# Tuning a helical minibinder against a Bordetella DUF1488 protein

The surface this binder covered on its target, a DUF1488 domain-containing protein from Bordetella, was built mostly from two loop regions. They offered a hydrophobic patch of valines and leucines, exposed backbone groups, an aspartate at one edge and a lysine-arginine pair at the other.

Target sequence: MPDTDAFEYRGHAVSIEIAQVQAESDTGVYLTTIAVAPLGVDGRPGTATFVCKRSQYVYLDGAAAREAARAKAMKYIDERNGA

The 94-residue starting binder laid two helices across this surface: EEEEEEDEEEEEIAQLVVRLIVRIKKLAKKSKSPEAKKILENVTDKINQIIEKFWKTNPGGPSPEAVEKVMQKIERAAAPSIAKIKAILAAENQ

This is the structural model for those sequences.
Amino acid sequence: MPDTDAFEYRGHAVSIEIAQVQAESDTGVYLTTIAVAPLGVDGRPGTATFVCKRSQYVYLDGAAAREAARAKAMKYIDERNGA
Amino acid sequence: EEEEEEDEEEEEIAQLVVRLIVRIKKLAKKSKSPEAKKILENVTDKINQIIEKFWKTNPGGPSPEAVEKVMQKIERAAAPSIAKIKAILAAENQ
Repeated sequence: MPDTDAFEYRGHAVSIEIAQVQAESDTGVYLTTIAVAPLGVDGRPGTATFVCKRSQYVYLDGAAAREAARAKAMKYIDERNGA
Repeated sequence: EEEEEEDEEEEEIAQLVVRLIVRIKKLAKKSKSPEAKKILENVTDKINQIIEKFWKTNPGGPSPEAVEKVMQKIERAAAPSIAKIKAILAAENQ
């Protein structure tokens, strides 16, 4: 099962990967990777920008990681759209 | 045997953060006190804020000196939390 989340937001394709590290027990933590690509007029994604690399945020639980990554992606897109 | 991943500064910071947070999580899970869980949550949030600011101030890539300084700042942020949780555990085990 892939640990991914994908959606479209304000003309951008968002792709989120959630990785559990140190998962040998319930003491593991989660890292996220966020890629955002603008959608062209044909609906195909353009060049992706990595908003959050795995090394940037650590989370204690996967649901929290997913929700934080979704919020960051939308904030990034909102800031780029300005208006 | 661990494979060699001669990595960028990003991987070095991630390895430190994971090591520290996993260590604190292991300590906090030994405690019956909700204070230990709160300490874990607070330090995790503080470390994420340090990282967010670091990458915002180094968008083109950090210097080796900046990487070393942020890693020290992360360690300094974690140290009081580790000490507090250890003190809680010591009190519980009397």

Every structure and binding change here was computed by a model that predicts and rates interfaces, and nothing was measured. Mutated positions always belong to the binder, and the baseline is the best design so far.

## 1. Positions 14, 25 and 52

This step changed A to M at position 14, K to R at 25 and E to D at 52. The old residues touched target S55, the D26 loop and Y57, respectively. With these mutations, predicted affinity was preserved, and the baseline stayed. M14 reached target Q56 and D52 hydrogen-bonded to target Y57, but losses elsewhere, including binder E10's salt bridge, may have offset that.

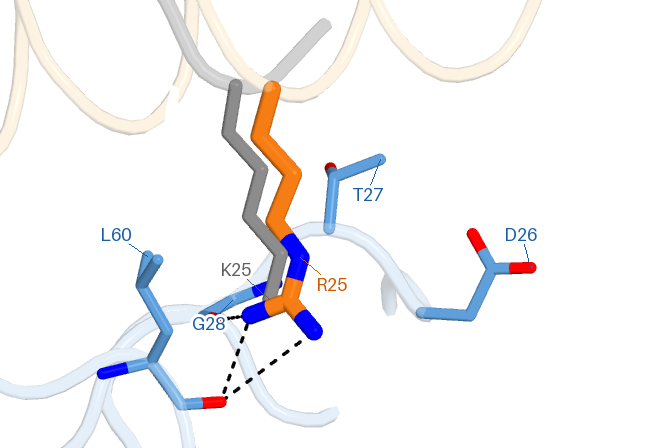
K to R at position 25 near target D26, T27, G28 and L60, with the old side chain gray, the new one orange and target residues blue. In every panel, a dashed line is a polar contact in that particular model; some don't hold up in repeat predictions, and the text doesn't count them.

## 2. Positions 21, 48 and 51

Next came I to N at position 21, N to Y at 48 and I to T at 51. The isoleucines lay against target V29, V58 and Q56, while N48 hydrogen-bonded to the target's V58 backbone. Relative to the baseline, the trio seemed to strongly disfavor modelled complex formation. No reliable pose emerged, so lost hydrophobic packing and hydrogen bonding were only suspects.

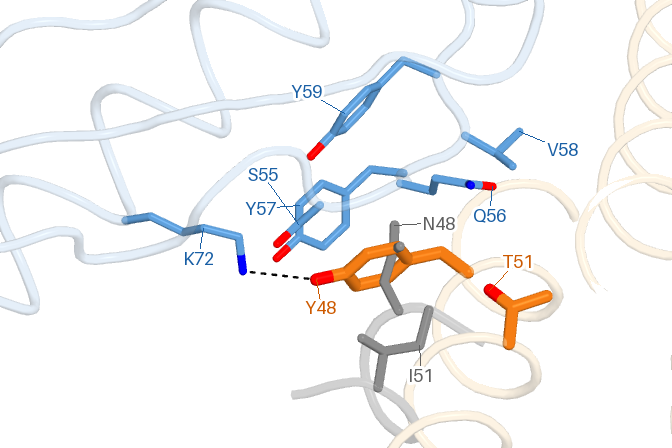
N to Y at position 48 and I to T at 51, near target Q56, Y57 and V58.

## 3. Positions 51 and 52

I to K at position 51 and E to A at 52 replaced side chains resting on target Q56 and Y57. This variant was a stronger predicted binder and became the baseline. K51 hydrogen-bonded to the target's Q56 backbone, plausibly suiting that polar edge better than isoleucine. A52 made little contact, while binder E6 and W55 picked up target R54.

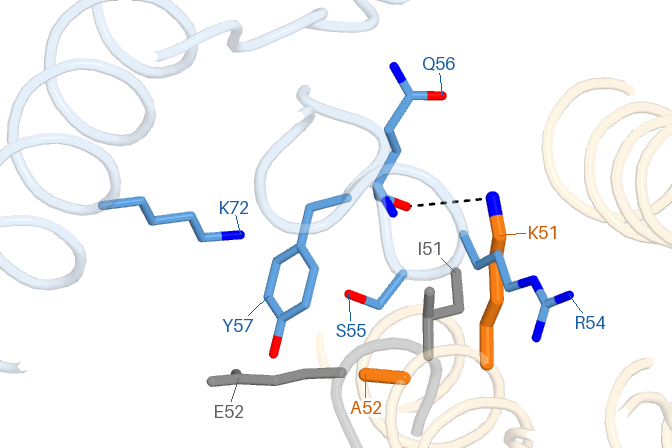
I to K at position 51 and E to A at 52, near target R54, Q56 and Y57.

## 4. Positions 6 and 10

E to F at position 6 and E to L at 10 replaced two neighbors of target R54, the first salt-bridged to it. Afterward, computed affinity was lower. Neither new side chain held a contact, so the pair apparently gave up electrostatic attraction without packing in return.

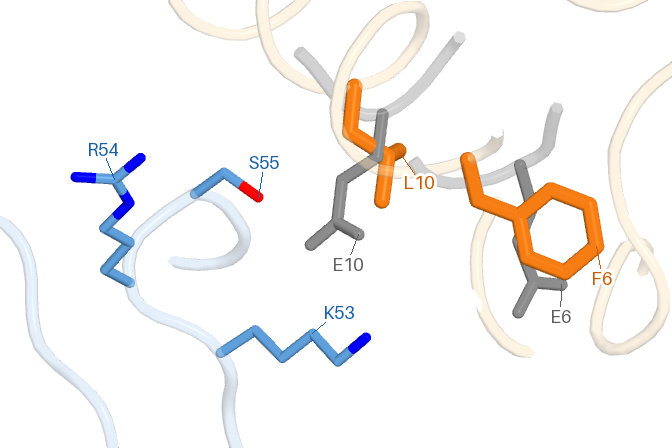
E to F at position 6 and E to L at 10, near target K53, R54 and S55.

## 5. Positions 10, 40 and 45

The mutations were E to K at position 10, L to Y at 40 and D to A at 45. E10 touched target R54, L40 touched target L60, and D45 had no stable partner. With these in place, predicted affinity fell sharply. The model could not place the binder reliably; charge repulsion at 10 or crowding at 40 were possible causes.

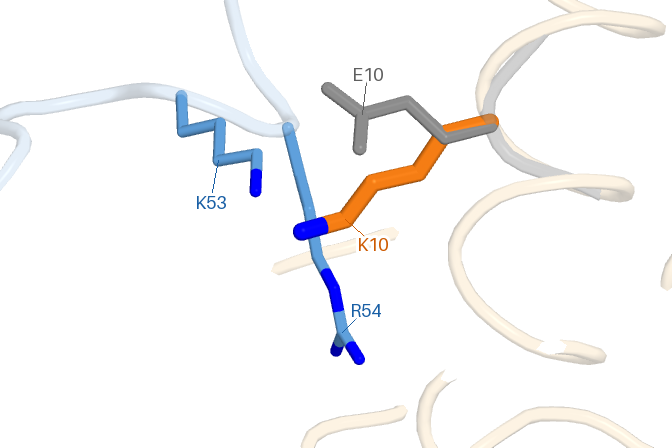
E to K at position 10 near target K53 and R54, overlaid on the earlier pose.

## 6. Positions 41 and 58

E to L at position 41 and N to D at 58 altered residues that only grazed target L60 and R54. Against the baseline, the pair was predicted to disfavor complex formation. L41 stayed marginal and D58 found no partner. Binder E6 lost its salt bridge to target R54, perhaps an indirect cost.

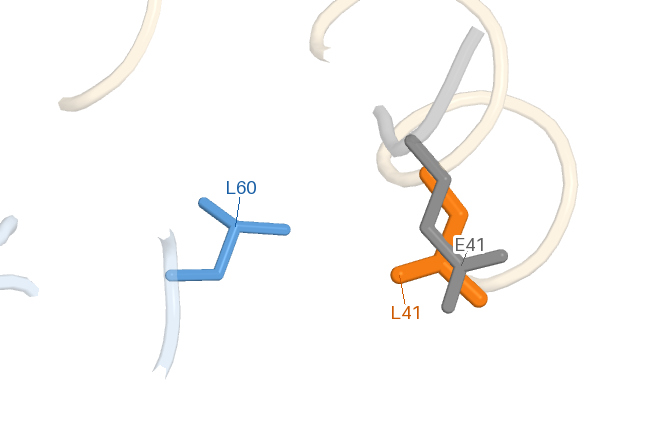
E to L at position 41 beside target L60.

## 7. Positions 6, 26 and 45

This step combined E to Q at position 6, K to L at 26 and D to V at 45. E6 paired with target R54, K26 leaned on target T27, and D45 was unengaged. The variant was a weaker binder in the prediction. L26 kept its contact, but Q6 and V45 held none, pointing tentatively to the missing salt bridge.

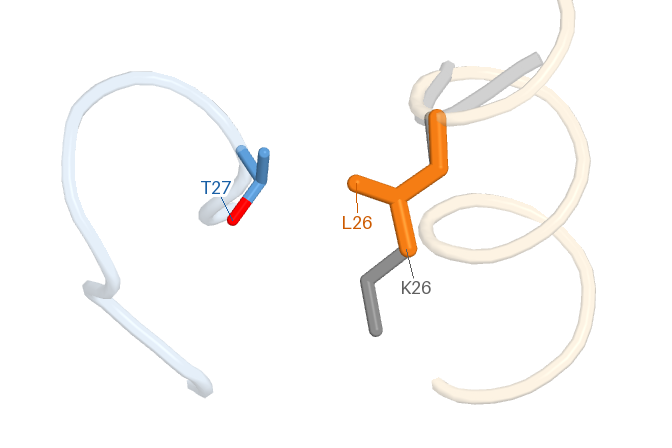
K to L at position 26 beside target T27.

## 8. Positions 41 and 58

E to Q at position 41 and N to D at 58 revisited the light contacts with target L60 and R54. After these mutations, expected affinity was lower. Q41 remained peripheral, and target R54 lost binder E6 and W55. The aspartate shared with step 6 may have disturbed that edge, though it was never tested alone.

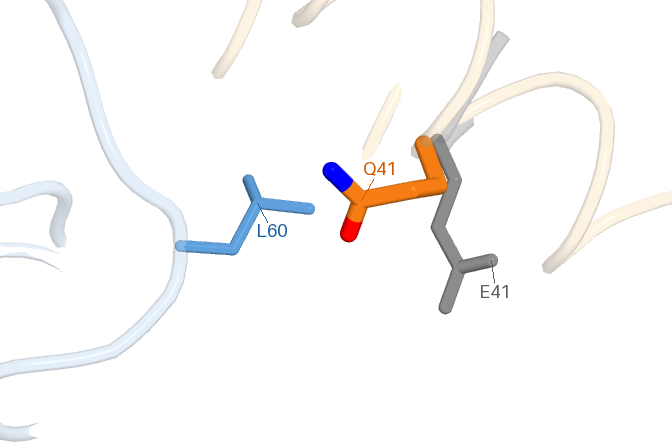
E to Q at position 41 beside target L60.

## 9. Positions 6, 40 and 41

E to K at position 6 reversed a charge paired with target R54, while L to F at 40 and E to D at 41 changed neighbors of target L60. Where these were made, modelled affinity plunged. No trustworthy pose remained. As in step 5, a lysine near a basic patch accompanied an aromatic at 40, and either could have hurt.

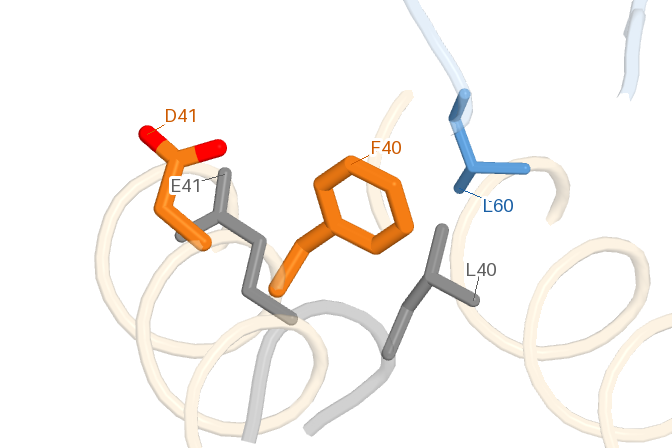
L to F at position 40 and E to D at 41, beside target L60.

## 10. Positions 3, 6 and 14

Here the mutations were E to S at position 3, E to L at 6 and A to M at 14. Only E6 had a steady partner, target R54. The combination seemed to favor complex formation in the model and became the baseline. L6 packed against target K53 and R54, M14 against target L31 and Q56, and S3 brushed target K53. Binder E2 also gained hydrogen bonds to the target backbone. Together these probably outweighed the lost salt bridge.

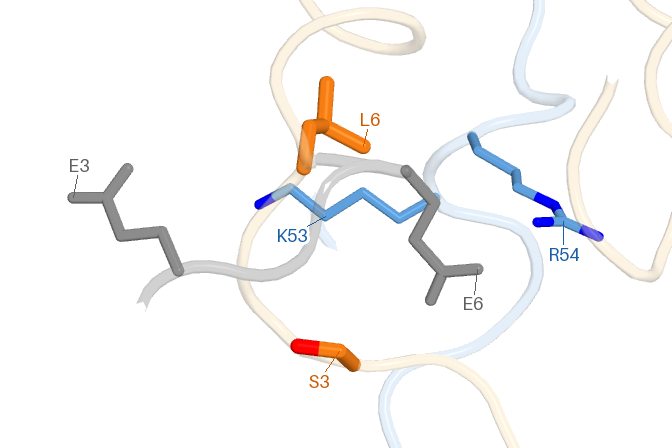
E to L at position 6 and E to S at 3 near target K53 and R54, with the old binder overlaid on the new pose.

## 11. Positions 1, 2 and 55

E to N at positions 1 and 2 accompanied W to Y at 55. E1 touched target T49, E2 engaged target C52 through R54, and W55 lay on that arginine. The variant was about level with the baseline in predicted binding and was not kept. The asparagines made little contact, but Y55 retained the packing, and new backbone bonds to target K53 may have compensated.

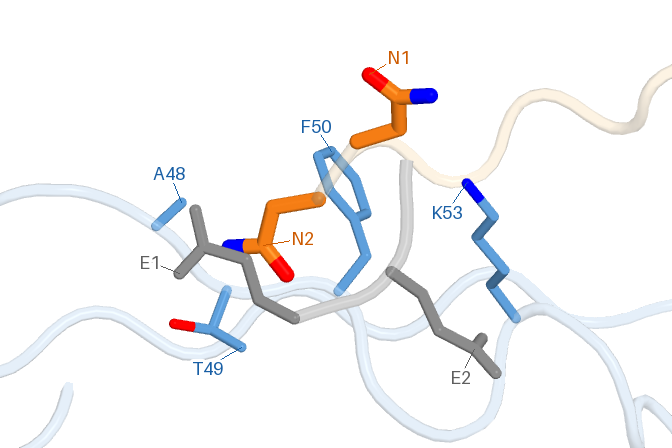
E to N at positions 1 and 2 near target A48, T49, F50 and K53, with the old binder overlaid on the new pose.

## 12. Positions 19, 45 and 51

This step made R to I at position 19, D to Y at 45 and K to R at 51. The first two skimmed target Q22 and Y57; K51 bonded to the target's R54 and Q56 backbone. Afterward, predicted affinity was lower. R51 kept those bonds, but I19 and Y45 were unengaged, and binder E2 lost its bonds to the target backbone, a possible cause.

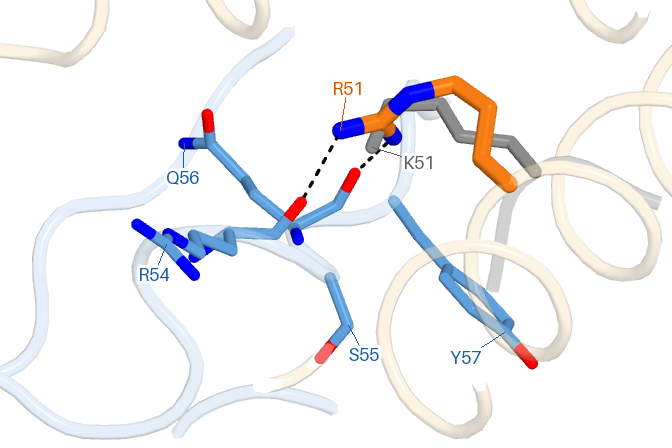
K to R at position 51 near target R54 through Y57.

## 13. Positions 17, 25 and 40

Next were V to L at position 17, K to E at 25 and L to F at 40. V17 and L40 met target V58 and L60, while K25 bonded to the target backbone at D26, G28 and L60. With these mutations, computed affinity dropped steeply. There was no dependable pose, but extra bulk on the hydrophobic patch or an acid near target D26 could explain it.

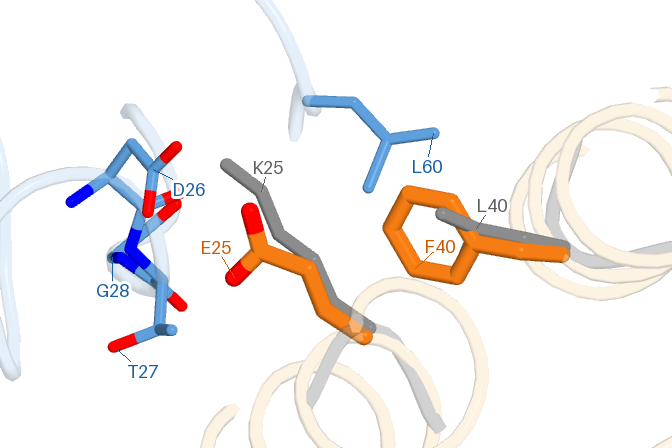
K to E at position 25 and L to F at 40 near target D26 and L60, overlaid on the earlier pose.

## 14. Positions 4, 29 and 48

E to P at position 4, K to R at 29 and N to I at 48 replaced residues with polar links to target K53, D26 and V58, respectively. Relative to the baseline, they were predicted to strongly disfavor complex formation. R29 kept its salt bridge, whereas P4 and I48 still packed but lost their hydrogen bonds. Neither proline's backbone nor isoleucine's side chain can donate one, which likely mattered.

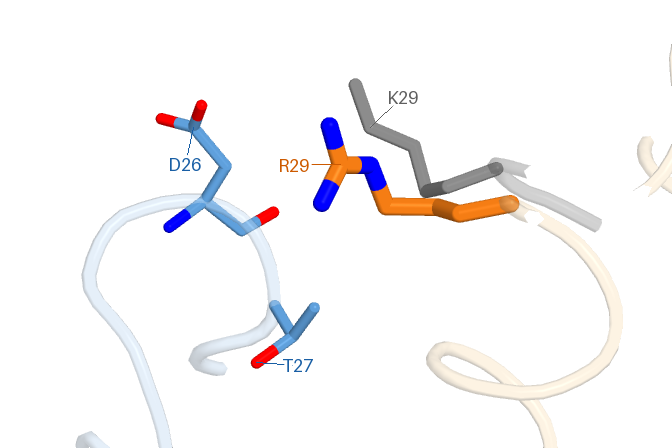
K to R at position 29 beside target D26 and T27.

## 15. Positions 1, 10 and 49

The mutations were E to N at position 1, E to V at 10 and Q to E at 49. E1 touched target T49, E10 salt-bridged target R54, and Q49 grazed target Y57. The variant was essentially no different in modelled binding, so the baseline stood. N1 disengaged, but V10 still packed against the arginine, suggesting that this salt bridge was dispensable.

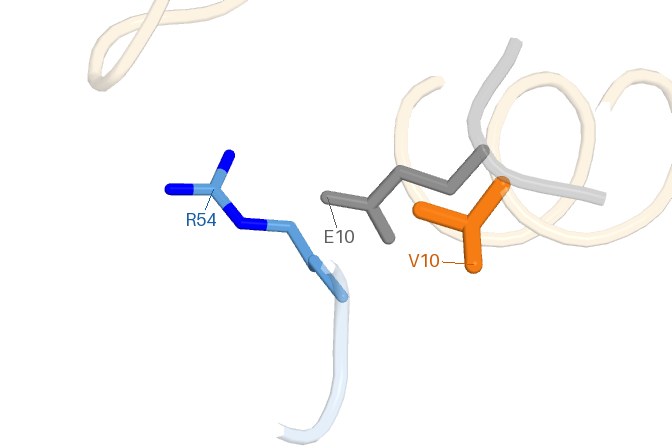
E to V at position 10 beside target R54.

## 16. Positions 2, 4 and 52

E to N at position 2 and E to R at 4 joined A to Y at 52. The glutamates contacted the target's F50 to R54 stretch, while A52 hardly reached target S55 and Y57. After these changes, predicted affinity was higher, giving a new baseline. N2 moved to target T49, R4 preserved its predecessor's contacts, and Y52 settled against target Y57. That aromatic packing was a plausible contributor.

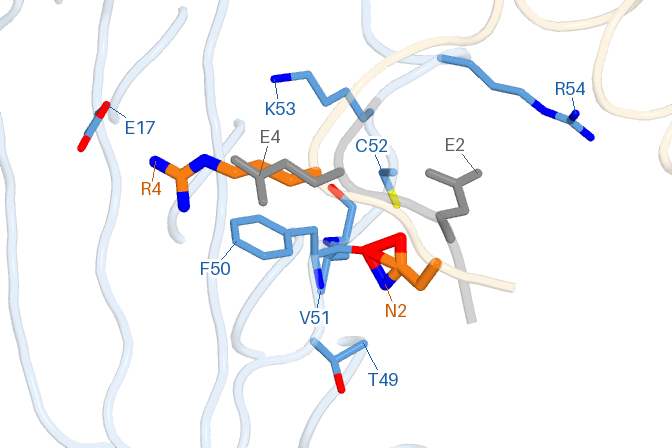
E to N at position 2 and E to R at 4, near target E17 and T49 through R54.

## 17. Positions 21, 49 and 51

This step tried I to V at position 21, Q to I at 49 and K to Y at 51. I21 touched target V58, Q49 brushed target Y57, and K51 bonded to the target's R54 and Q56 backbone. Where these were made, expected affinity slipped. V21 kept its contact and I49 had none. Y51 bonded to target S55 instead, and binder E10 lost target R54, so the ring may have shifted the local fit.

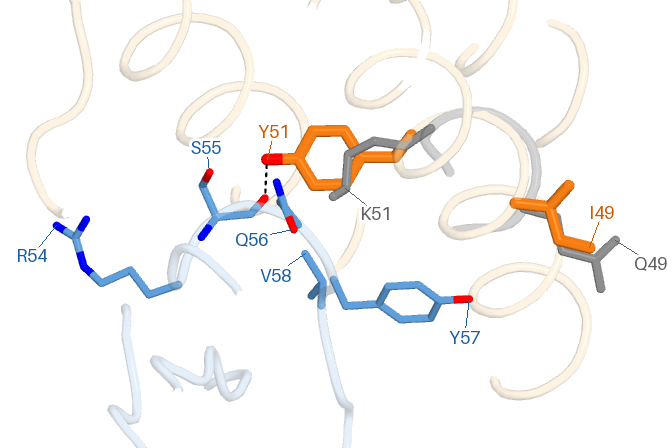
K to Y at position 51 and Q to I at 49, near target R54 through V58.

## 18. Positions 10, 15 and 25

E to Q at position 10, Q to E at 15 and K to S at 25 altered, respectively, a salt bridge to target R54, a faint contact with target Q22 and bonds to the backbone of target D26, G28 and L60. Together they seemed to favor predicted complex formation and were carried forward. Q10 and S25 hydrogen-bonded to the target backbone at K53 and T27, while E15 sat free. Binder V18 and I21 gained target L31 and V29, perhaps because the smaller serine let the helix settle.

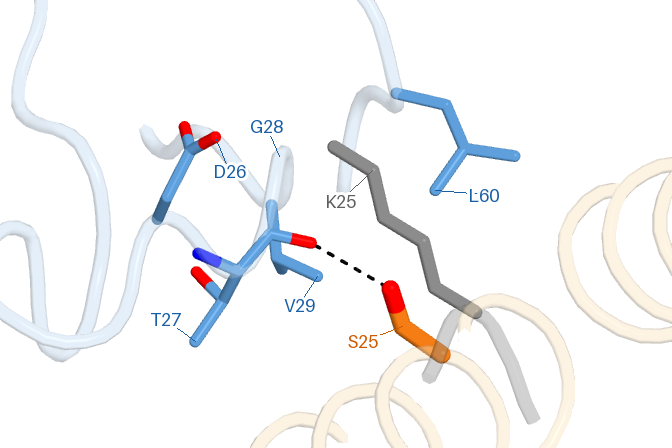
K to S at position 25 near target D26 through V29 and L60.

## 19. Positions 41 and 60

E to P at position 41 and G to A at 60 changed a residue resting on target L60 and a glycine whose backbone bonded to target R54. Afterward, computed affinity was lower. P41 kept its contact, but binder A60 lost the bond. Proline may have strained the helix, or alanine restricted the loop.

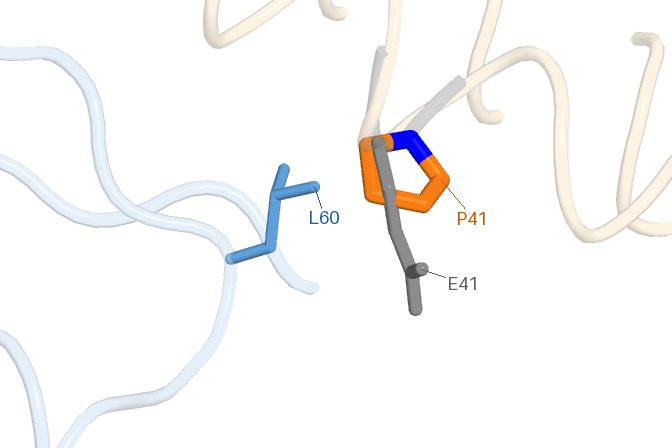
E to P at position 41 beside target L60.

## What this target wants

The best design came from step 18 and carried the mutations of steps 3, 10, 16 and 18. It had a confidently modelled interface and was predicted to bind far better than the start.

Final sequence: ENSRELDEEQEEIMELVVRLIVRISKLAKKSKSPEAKKILENVTDKINQIKYKFWKTNPGGPSPEAVEKVMQKIERAAAPSIAKIKAILAAENQ

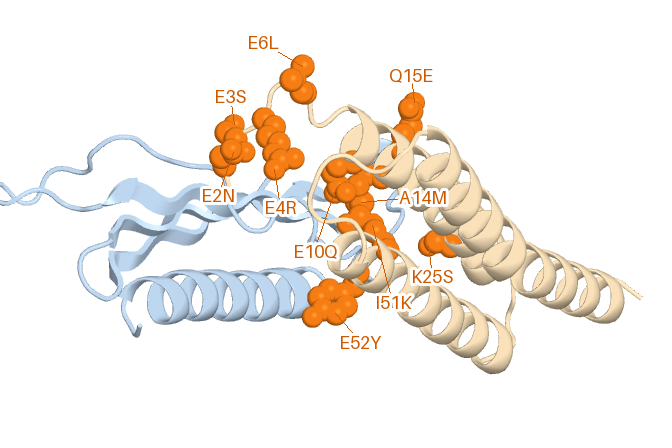
The final complex, with the target pale blue, the binder pale orange and side chains that differ from the start as orange spheres.

The predictions favored aliphatic side chains at binder positions 18, 21, 22 and 40, covering target V21, V29, L31, V58 and L60. Around them, they favored hydrogen bonds to exposed target backbone from binder Q10, S25, K29, N48, K51 and G60. Larger side chains completed the rim: methionine at 14 on target Q56, and aromatics at 52 and 55 on target Y57 and R54. Binder D7 supplied an acid for that arginine, although individual salt bridges appeared replaceable.

Because mutations came in groups, the cautions are inferences. The predictions argued against aromatics at 40, replacing N48 or K51, lysine at 6 or 10 facing the basic edge, and an acid at 25 or 58.